Substitutions in a minibinder designed against a class IV adenylate cyclase

The target is a class IV adenylate cyclase from Methanomicrobiaceae.

Target sequence: MSSVIEVETKIAVPNIPEIAERLRSLGASYLGGSFQRDTYLNAPHCDYAETDEALRVRETNAGVEITYKGPKQQKSGAKARTEITVSVASAEDAIRLLTATGFNASAIVKKEREEYTYGGTTIALDHVEGLGTYVEIEVLTEKDVSAANTTIESVKKELNISGDHIPESYLELLLMKE

Starting binder sequence: GETEPERRARERREAQQQLRQLNQAQAEFEVENEAFVARTPPGSPAAIDGSGFAYDQRRKFARERRLLNAVIERNA

The predicted pose of the binder on its target:
Amino acid sequence: MSSVIEVETKIAVPNIPEIAERLRSLGASYLGGSFQRDTYLNAPHCDYAETDEALRVRETNAGVEITYKGPKQQKSGAKARTEITVSVASAEDAIRLLTATGFNASAIVKKEREEYTYGGTTIALDHVEGLGTYVEIEVLTEKDVSAANTTIESVKKELNISGDHIPESYLELLLMKE
Amino acid sequence: GETEPERRARERREAQQQLRQLNQAQAEFEVENEAFVARTPPGSPAAIDGSGFAYDQRRKFARERRLLNAVIERNA
């Protein structure tokens, strides 16, 4: 386990198949796809919505991960935050452990994701239940958030993606629809 | 002790060696995965699980490669 900064942008797009074709034509590496069921949990003594933190258990047919995301840091329209991820054997057991220690499961986000790497970035093409279709472009860095943002913008141009960065998480977007 | 240019050169060499090892490990994985796919009926539970495992492995290889390339570039 290591502590890294995730620098990412999220953009609503109407044209997932077109973006996928462009990635293929540019020679991007296809990583694969998964259906993801993310259970979000809140802490016993603070409200992560107020502190801008997140804790989730993500399950797919390939495995289960617990991820903590720290507060967002604003850099040139892209979201940057500390991310800590550990693999576990069972989503049910992870949630039971967290619940027994005082956390509360509060929301579920479901999506279908296809992932690529290109130009030093990871690109996720998402169909999100209850929301729609999005692209996320991510760089992992230990320190240089400005360089990461420059890389993301370059990739956006190569993929012909227009649209504003969405600073909200999928969880936040779903909650805003209530 | 070691000068800054000597440290940069050493770190670059070490990262390059690690990258070669990573690329070899992924090449071996892809050969094994290709053989698994070839012998496994499409759409079976085993094929679905194997596809998910391959996705997870490729994601880990890609992450490690990105970190190693960053070390190489910083010390060029």
């Amino acid at each position: 386990m290591s502590s890294v900064i995730e620098v990412e942008t999220k953009i609503a797009v109407p044209n997932i198949p077109e973006i996928a074709e462009r990635l293929r034509s540019l020679g991007a590496s296809y990583l694969g796809g998964s259906f993801q069921r993310d259970t979000y949990l809140n802490a016993p003594h603070c409200d992560y919505a107020e502190t801008d933190e997140a804790l989730r258990v993500r399950e797919t047919n390939a495995g289960v991960e617990i991820t903590y995301k720290g507060p967002k840091q604003q850099k040139s329209g892209a979201k940057a935050r500390t991310e800590i991820t550990v693999s576990v054997a069972s989503a049910e057991d992870a949630i039971r452990l967290l619940t027994a220690t005082g956390f509360n499961a509060s929301a579920i986000v479901k999506k279908e994701r296809e992932e690529y790497t290109y130009g030093g970035t990871t690109i996720a093409l998402d169909h999100v239940e209850g929301l729609g279709t999005y692209v996320e472009i991510e760089v992992l860095t230990e320190k240089d958030v400005s360089a990461a943002n420059t890389t993301i913008e370059s990739v956006k141009k190569e993929l012909n993606i227009s649209g504003d960065h969405i600073p909200e998480s999928y969880l936040e977007l779903l909650l805003m629809k209530e | 002790g070691e000068t800054e240019p000597e440290r940069r050169a050493r770190e670059r060499r070490e990262a390059q060696q690690q990258l070669r090892q990573l690329n070899q490990a992924q090449a071996e994985f892809e050969v094994e995965n290709e053989a698994f796919v070839a012998r496994t009926p499409p759409g079976s539970p085993a094929a679905i699980d194997g596809s998910g495992f391959a996705y997870d492995q490729r994601r880990k290889f890609a992450r490690e490669r990105r970190l190693l390339n960053a070390v190489i570039e910083r010390n060029a």

Every structure and every effect on binding described here comes from calculation, and none has been measured.

The first mutant carries R58Q in the binder's second helix, and predicted affinity falls. Glutamine is shorter than arginine and lacks its positive charge. Neither the starting design nor the mutant can be placed reliably on the target, so no contact accounts for the decline. The starting design remains the current lead.

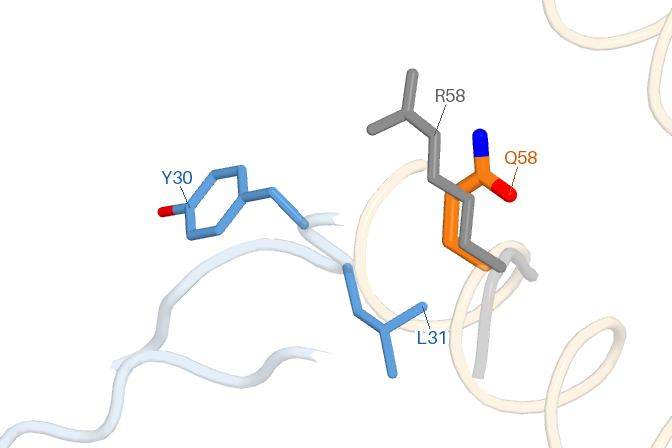
Binder substitution R58Q, with the old side chain in gray, the new one in orange, and target residues Y30 and L31 in blue. Here and below, any dashes link polar atoms that lie close in one sampled model; some don't hold up in repeat predictions, and the text doesn't count them.

R59M, one position along, is disfavored by the calculation. It trades a charged side chain for a flexible, nonpolar one, but the binder's placement is still uncertain and offers no structural explanation. R59 stays.

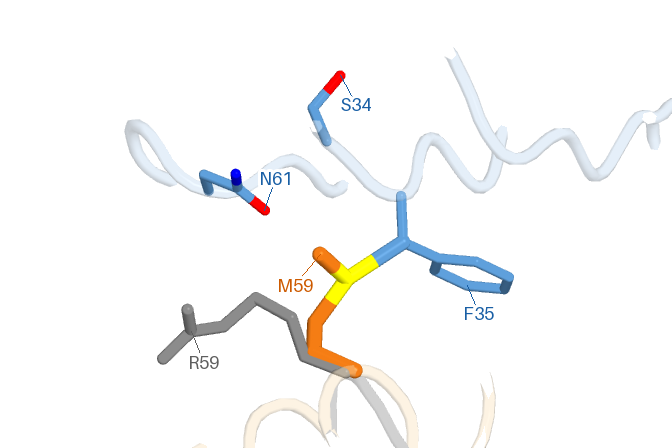
R59M with target S34, F35 and N61, the old binder superimposed on the mutant's pose.

With D49H, near the start of the same helix, the binder is predicted to bind far more tightly. It now takes up a well-defined position, with H49 resting against A62 in a target loop. The aspartate has no trustworthy contacts to compare, but one plausible reading is that its negative charge suits this site poorly and that removing it matters most. This mutant becomes the current lead.

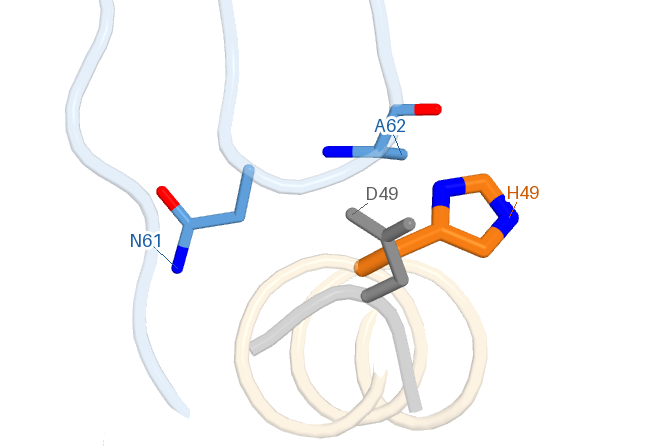
D49H beside target N61 and A62.

Predicted affinity rises with F53L, a helical turn farther on. Phenylalanine and leucine both only graze target A62, so the contacts do not explain the gain. The smaller side chain may be easier to accommodate beside the loop. L53 joins H49 in the current lead.

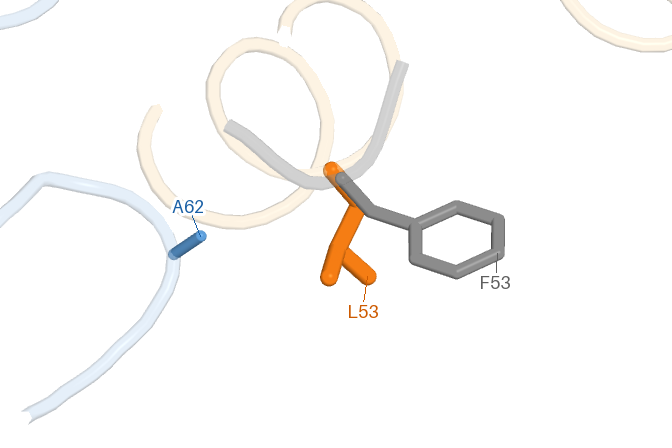
F53L beside target A62.

S51N leaves predicted binding about the same. Serine makes glancing contact with target N61, and asparagine has no consistent partner on the target. The position appears to contribute little with either polar side chain, and the current lead keeps S51.

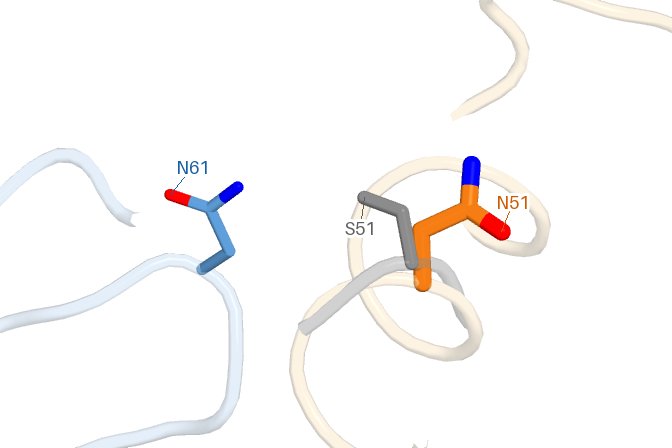
S51N with target N61.

The calculation is largely indifferent to I48G. Isoleucine lies against target N61, whereas glycine, which has no side chain, forms a hydrogen bond to that residue through its backbone. Either this bond offsets the lost packing or the packing is worth little. The substitution is not carried forward.

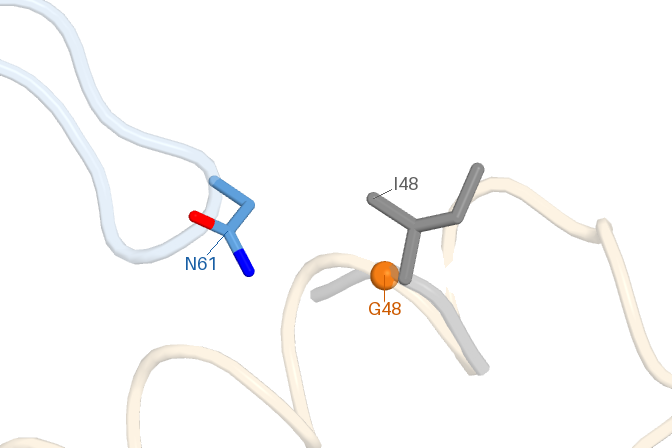
I48G with target N61.

The R63A mutant is predicted to bind more weakly. Arginine forms a salt bridge, a pairing of opposite charges, with E6 on a target strand, while alanine merely brushes target L140. Farther along the helix, binder R74 also stops packing against target E142. Losing the salt bridge is a likely cause, though the more distant change may contribute. R63 is retained.

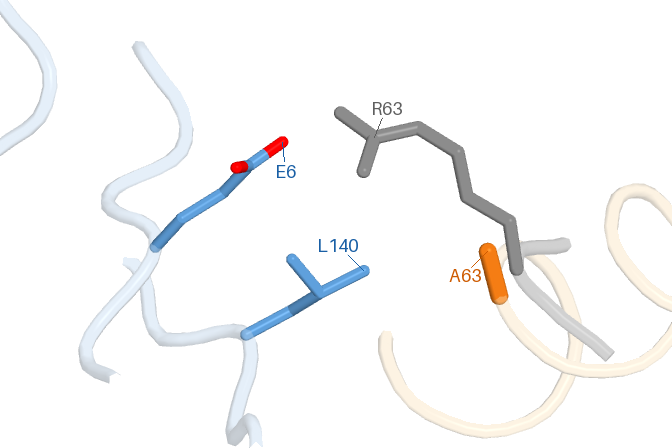
R63A with target E6 and L140.

R58V makes predicted affinity fall sharply. In the current lead, arginine lies against L31 on a target strand, and with valine the binder no longer has a dependable placement. Arginine's long hydrocarbon stem can cover a leucine, whereas valine is short, branched near the backbone and less suited to a helix. Since glutamine also fares worse in the starting design, the position may need arginine's full reach or its charged tip. The current lead is unchanged.

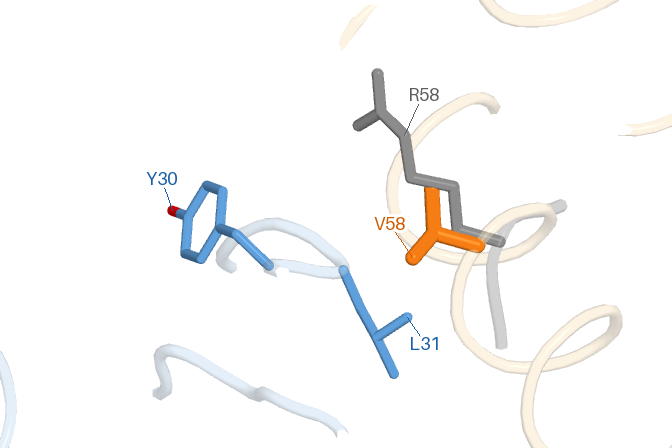
R58V with target Y30 and L31, the mutant superimposed on the earlier design's pose.

Near the binder's C terminus, R74A has little effect on predicted affinity. Arginine both packs against target E142 and forms a salt bridge with it, while alanine only skims target E142 and K143. A charge pair between a helix end and a loop may be too mobile or too exposed to water to add much, so seeing a salt bridge in a model does not establish its value. R74 stays in the current lead.

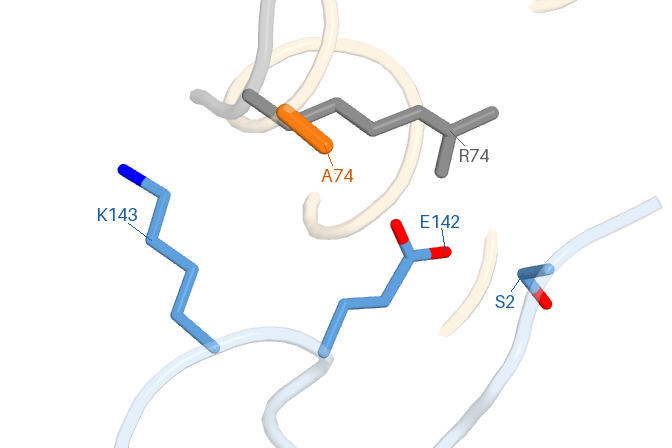
R74A with target S2, E142 and K143.

A70L is favored by the calculation. Alanine makes no lasting contact with the target, but leucine reaches target L140, T141 and E142, where a strand runs into a loop. The larger nonpolar side chain probably fills unused space and shields part of L140 from water, while still suiting a helix. The current lead now carries D49H, F53L and A70L.

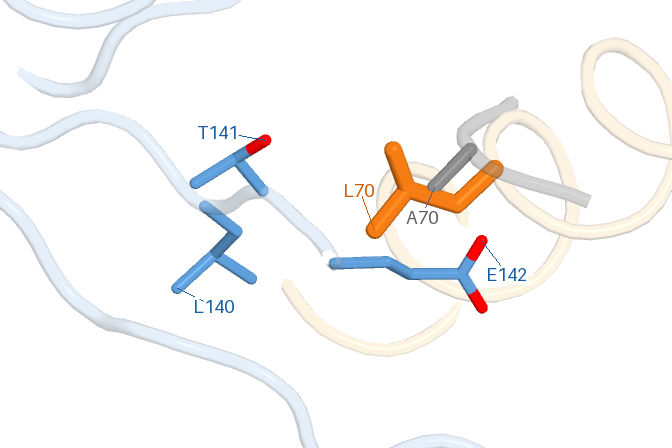
A70L with target L140, T141 and E142.

Predicted affinity falls with R59I. Arginine lies along E115 on a target strand and pairs with its charge. Isoleucine still touches E115 and adds contact with target L31, but it cannot form the salt bridge. Together with the earlier methionine result, this suggests that nonpolar bulk does not replace a positive charge here. R59 is kept.

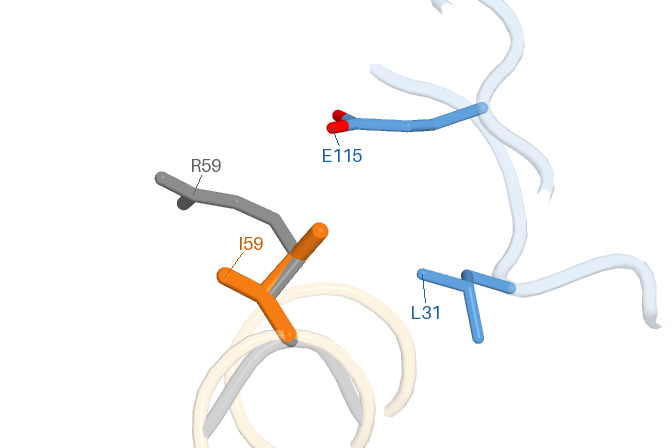
R59I with target L31 and E115.

The H49N mutant is predicted to bind about as tightly as the current lead. Histidine forms a hydrogen bond to the backbone of target N61 and sits against target A62. Asparagine keeps the bond without the packing, which therefore seems dispensable. Asparagine also resembles the original aspartate in shape but is neutral, supporting the idea that the charge is the liability. H49 remains.

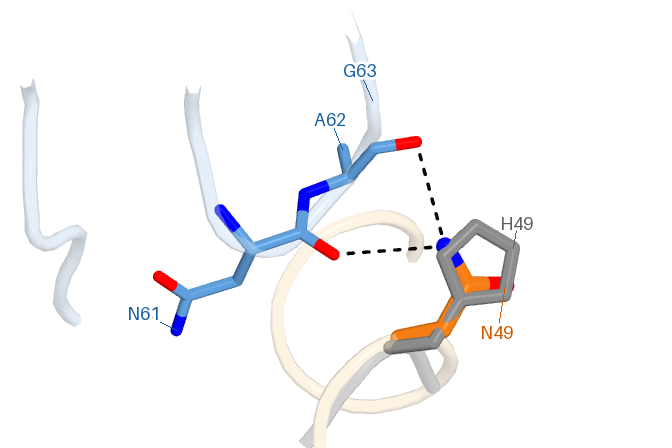
H49N with target N61, A62 and G63.

D56E is neither favored nor disfavored to any clear degree. Glutamate extends the acidic side chain by one carbon, yet it makes only the same marginal contact with target A62. The extra reach apparently finds nothing useful, and the current lead keeps D56.

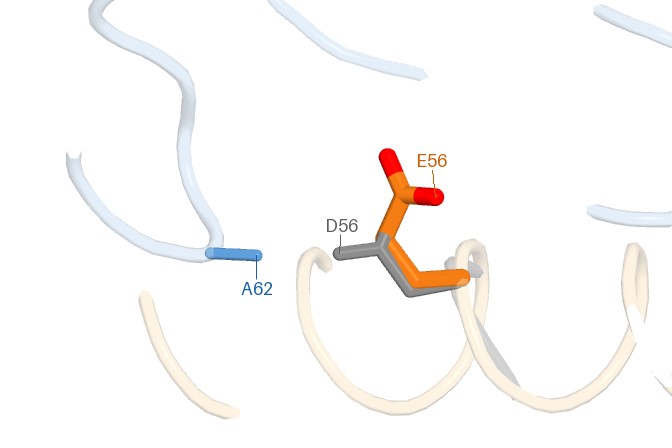
D56E beside target A62.

With H49R, predicted affinity hardly moves. Arginine gives up histidine's hydrogen bond and close packing, retaining only light contact with target N61 and A62. Histidine, asparagine and arginine thus perform alike despite different contacts, so the large gain from D49H is best read as relief from aspartate. The substitution is not adopted.

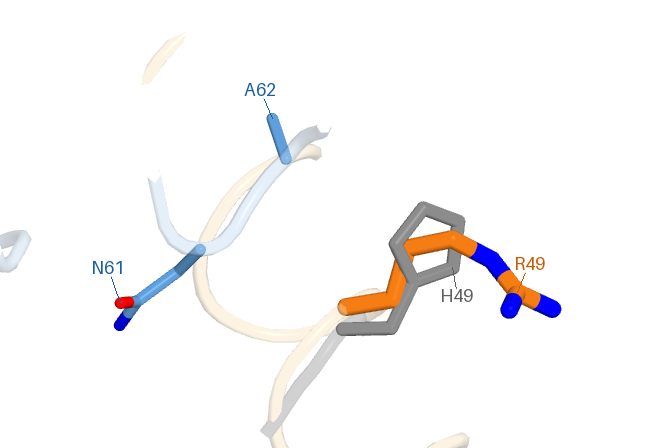
H49R with target N61 and A62.

A62Y, at the binder's own position 62, leaves computed binding essentially level. Alanine sits against target L31, whereas tyrosine reaches target T117 and T122. Elsewhere, binder R66 gains a hydrogen bond to the backbone of target L140 but loses its salt bridge with target E138, and binder L67 and L70 both lose their packing against L140. The bulky ring seems to buy new contacts at the expense of existing ones, and alanine stays.

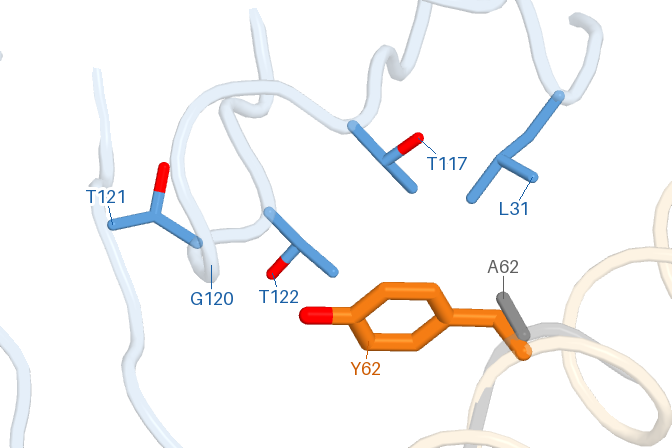
Binder substitution A62Y with target L31, T117, G120, T121 and T122.

The best design overall combines D49H, F53L and A70L. It has a confidently modelled interface and is predicted to bind far more tightly than the starting design.

Final binder sequence: GETEPERRARERREAQQQLRQLNQAQAEFEVENEAFVARTPPGSPAAIHGSGLAYDQRRKFARERRLLNLVIERNA

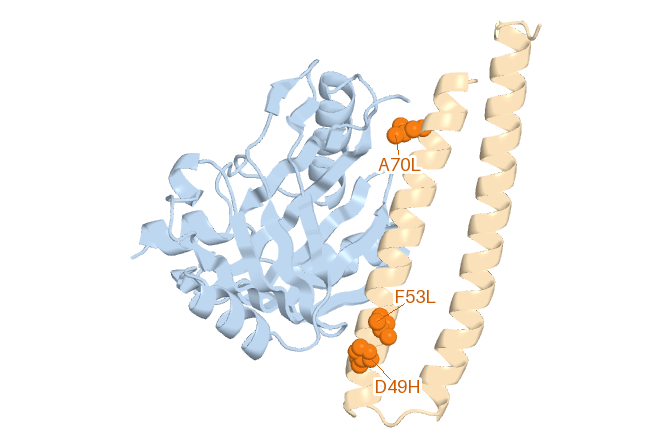
The whole final complex, with the target in pale blue, the binder in pale orange, and side chains that differ from the start as orange spheres.

The predictions favor a helix laid across the target's strands, with arginines along its middle. Binder R58 covers target L31 and forms a hydrogen bond to its backbone, R59 pairs with target E115, and R63 pairs with target E6. Every uncharged replacement tried at these positions lowers predicted affinity. Binder Y55 also lies across target L31 through S34 and bonds to E115, R66 pairs with target E138, and L67 contacts target V4 and L140, although no substitution tests these binder residues directly.

On either side of this center, the calculation prefers leucine: over phenylalanine at binder position 53, and over alanine at 70, where it reaches the patch around target L140. Binder position 49 accepts histidine, asparagine or arginine, while positions 48, 51, 56 and 74 tolerate the changes tried, and tyrosine at 62 brings no net benefit. The predictions argue chiefly against placing aspartate at 49, beside the target's N61 and A62 loop, and against giving up the arginines at 58, 59 and 63.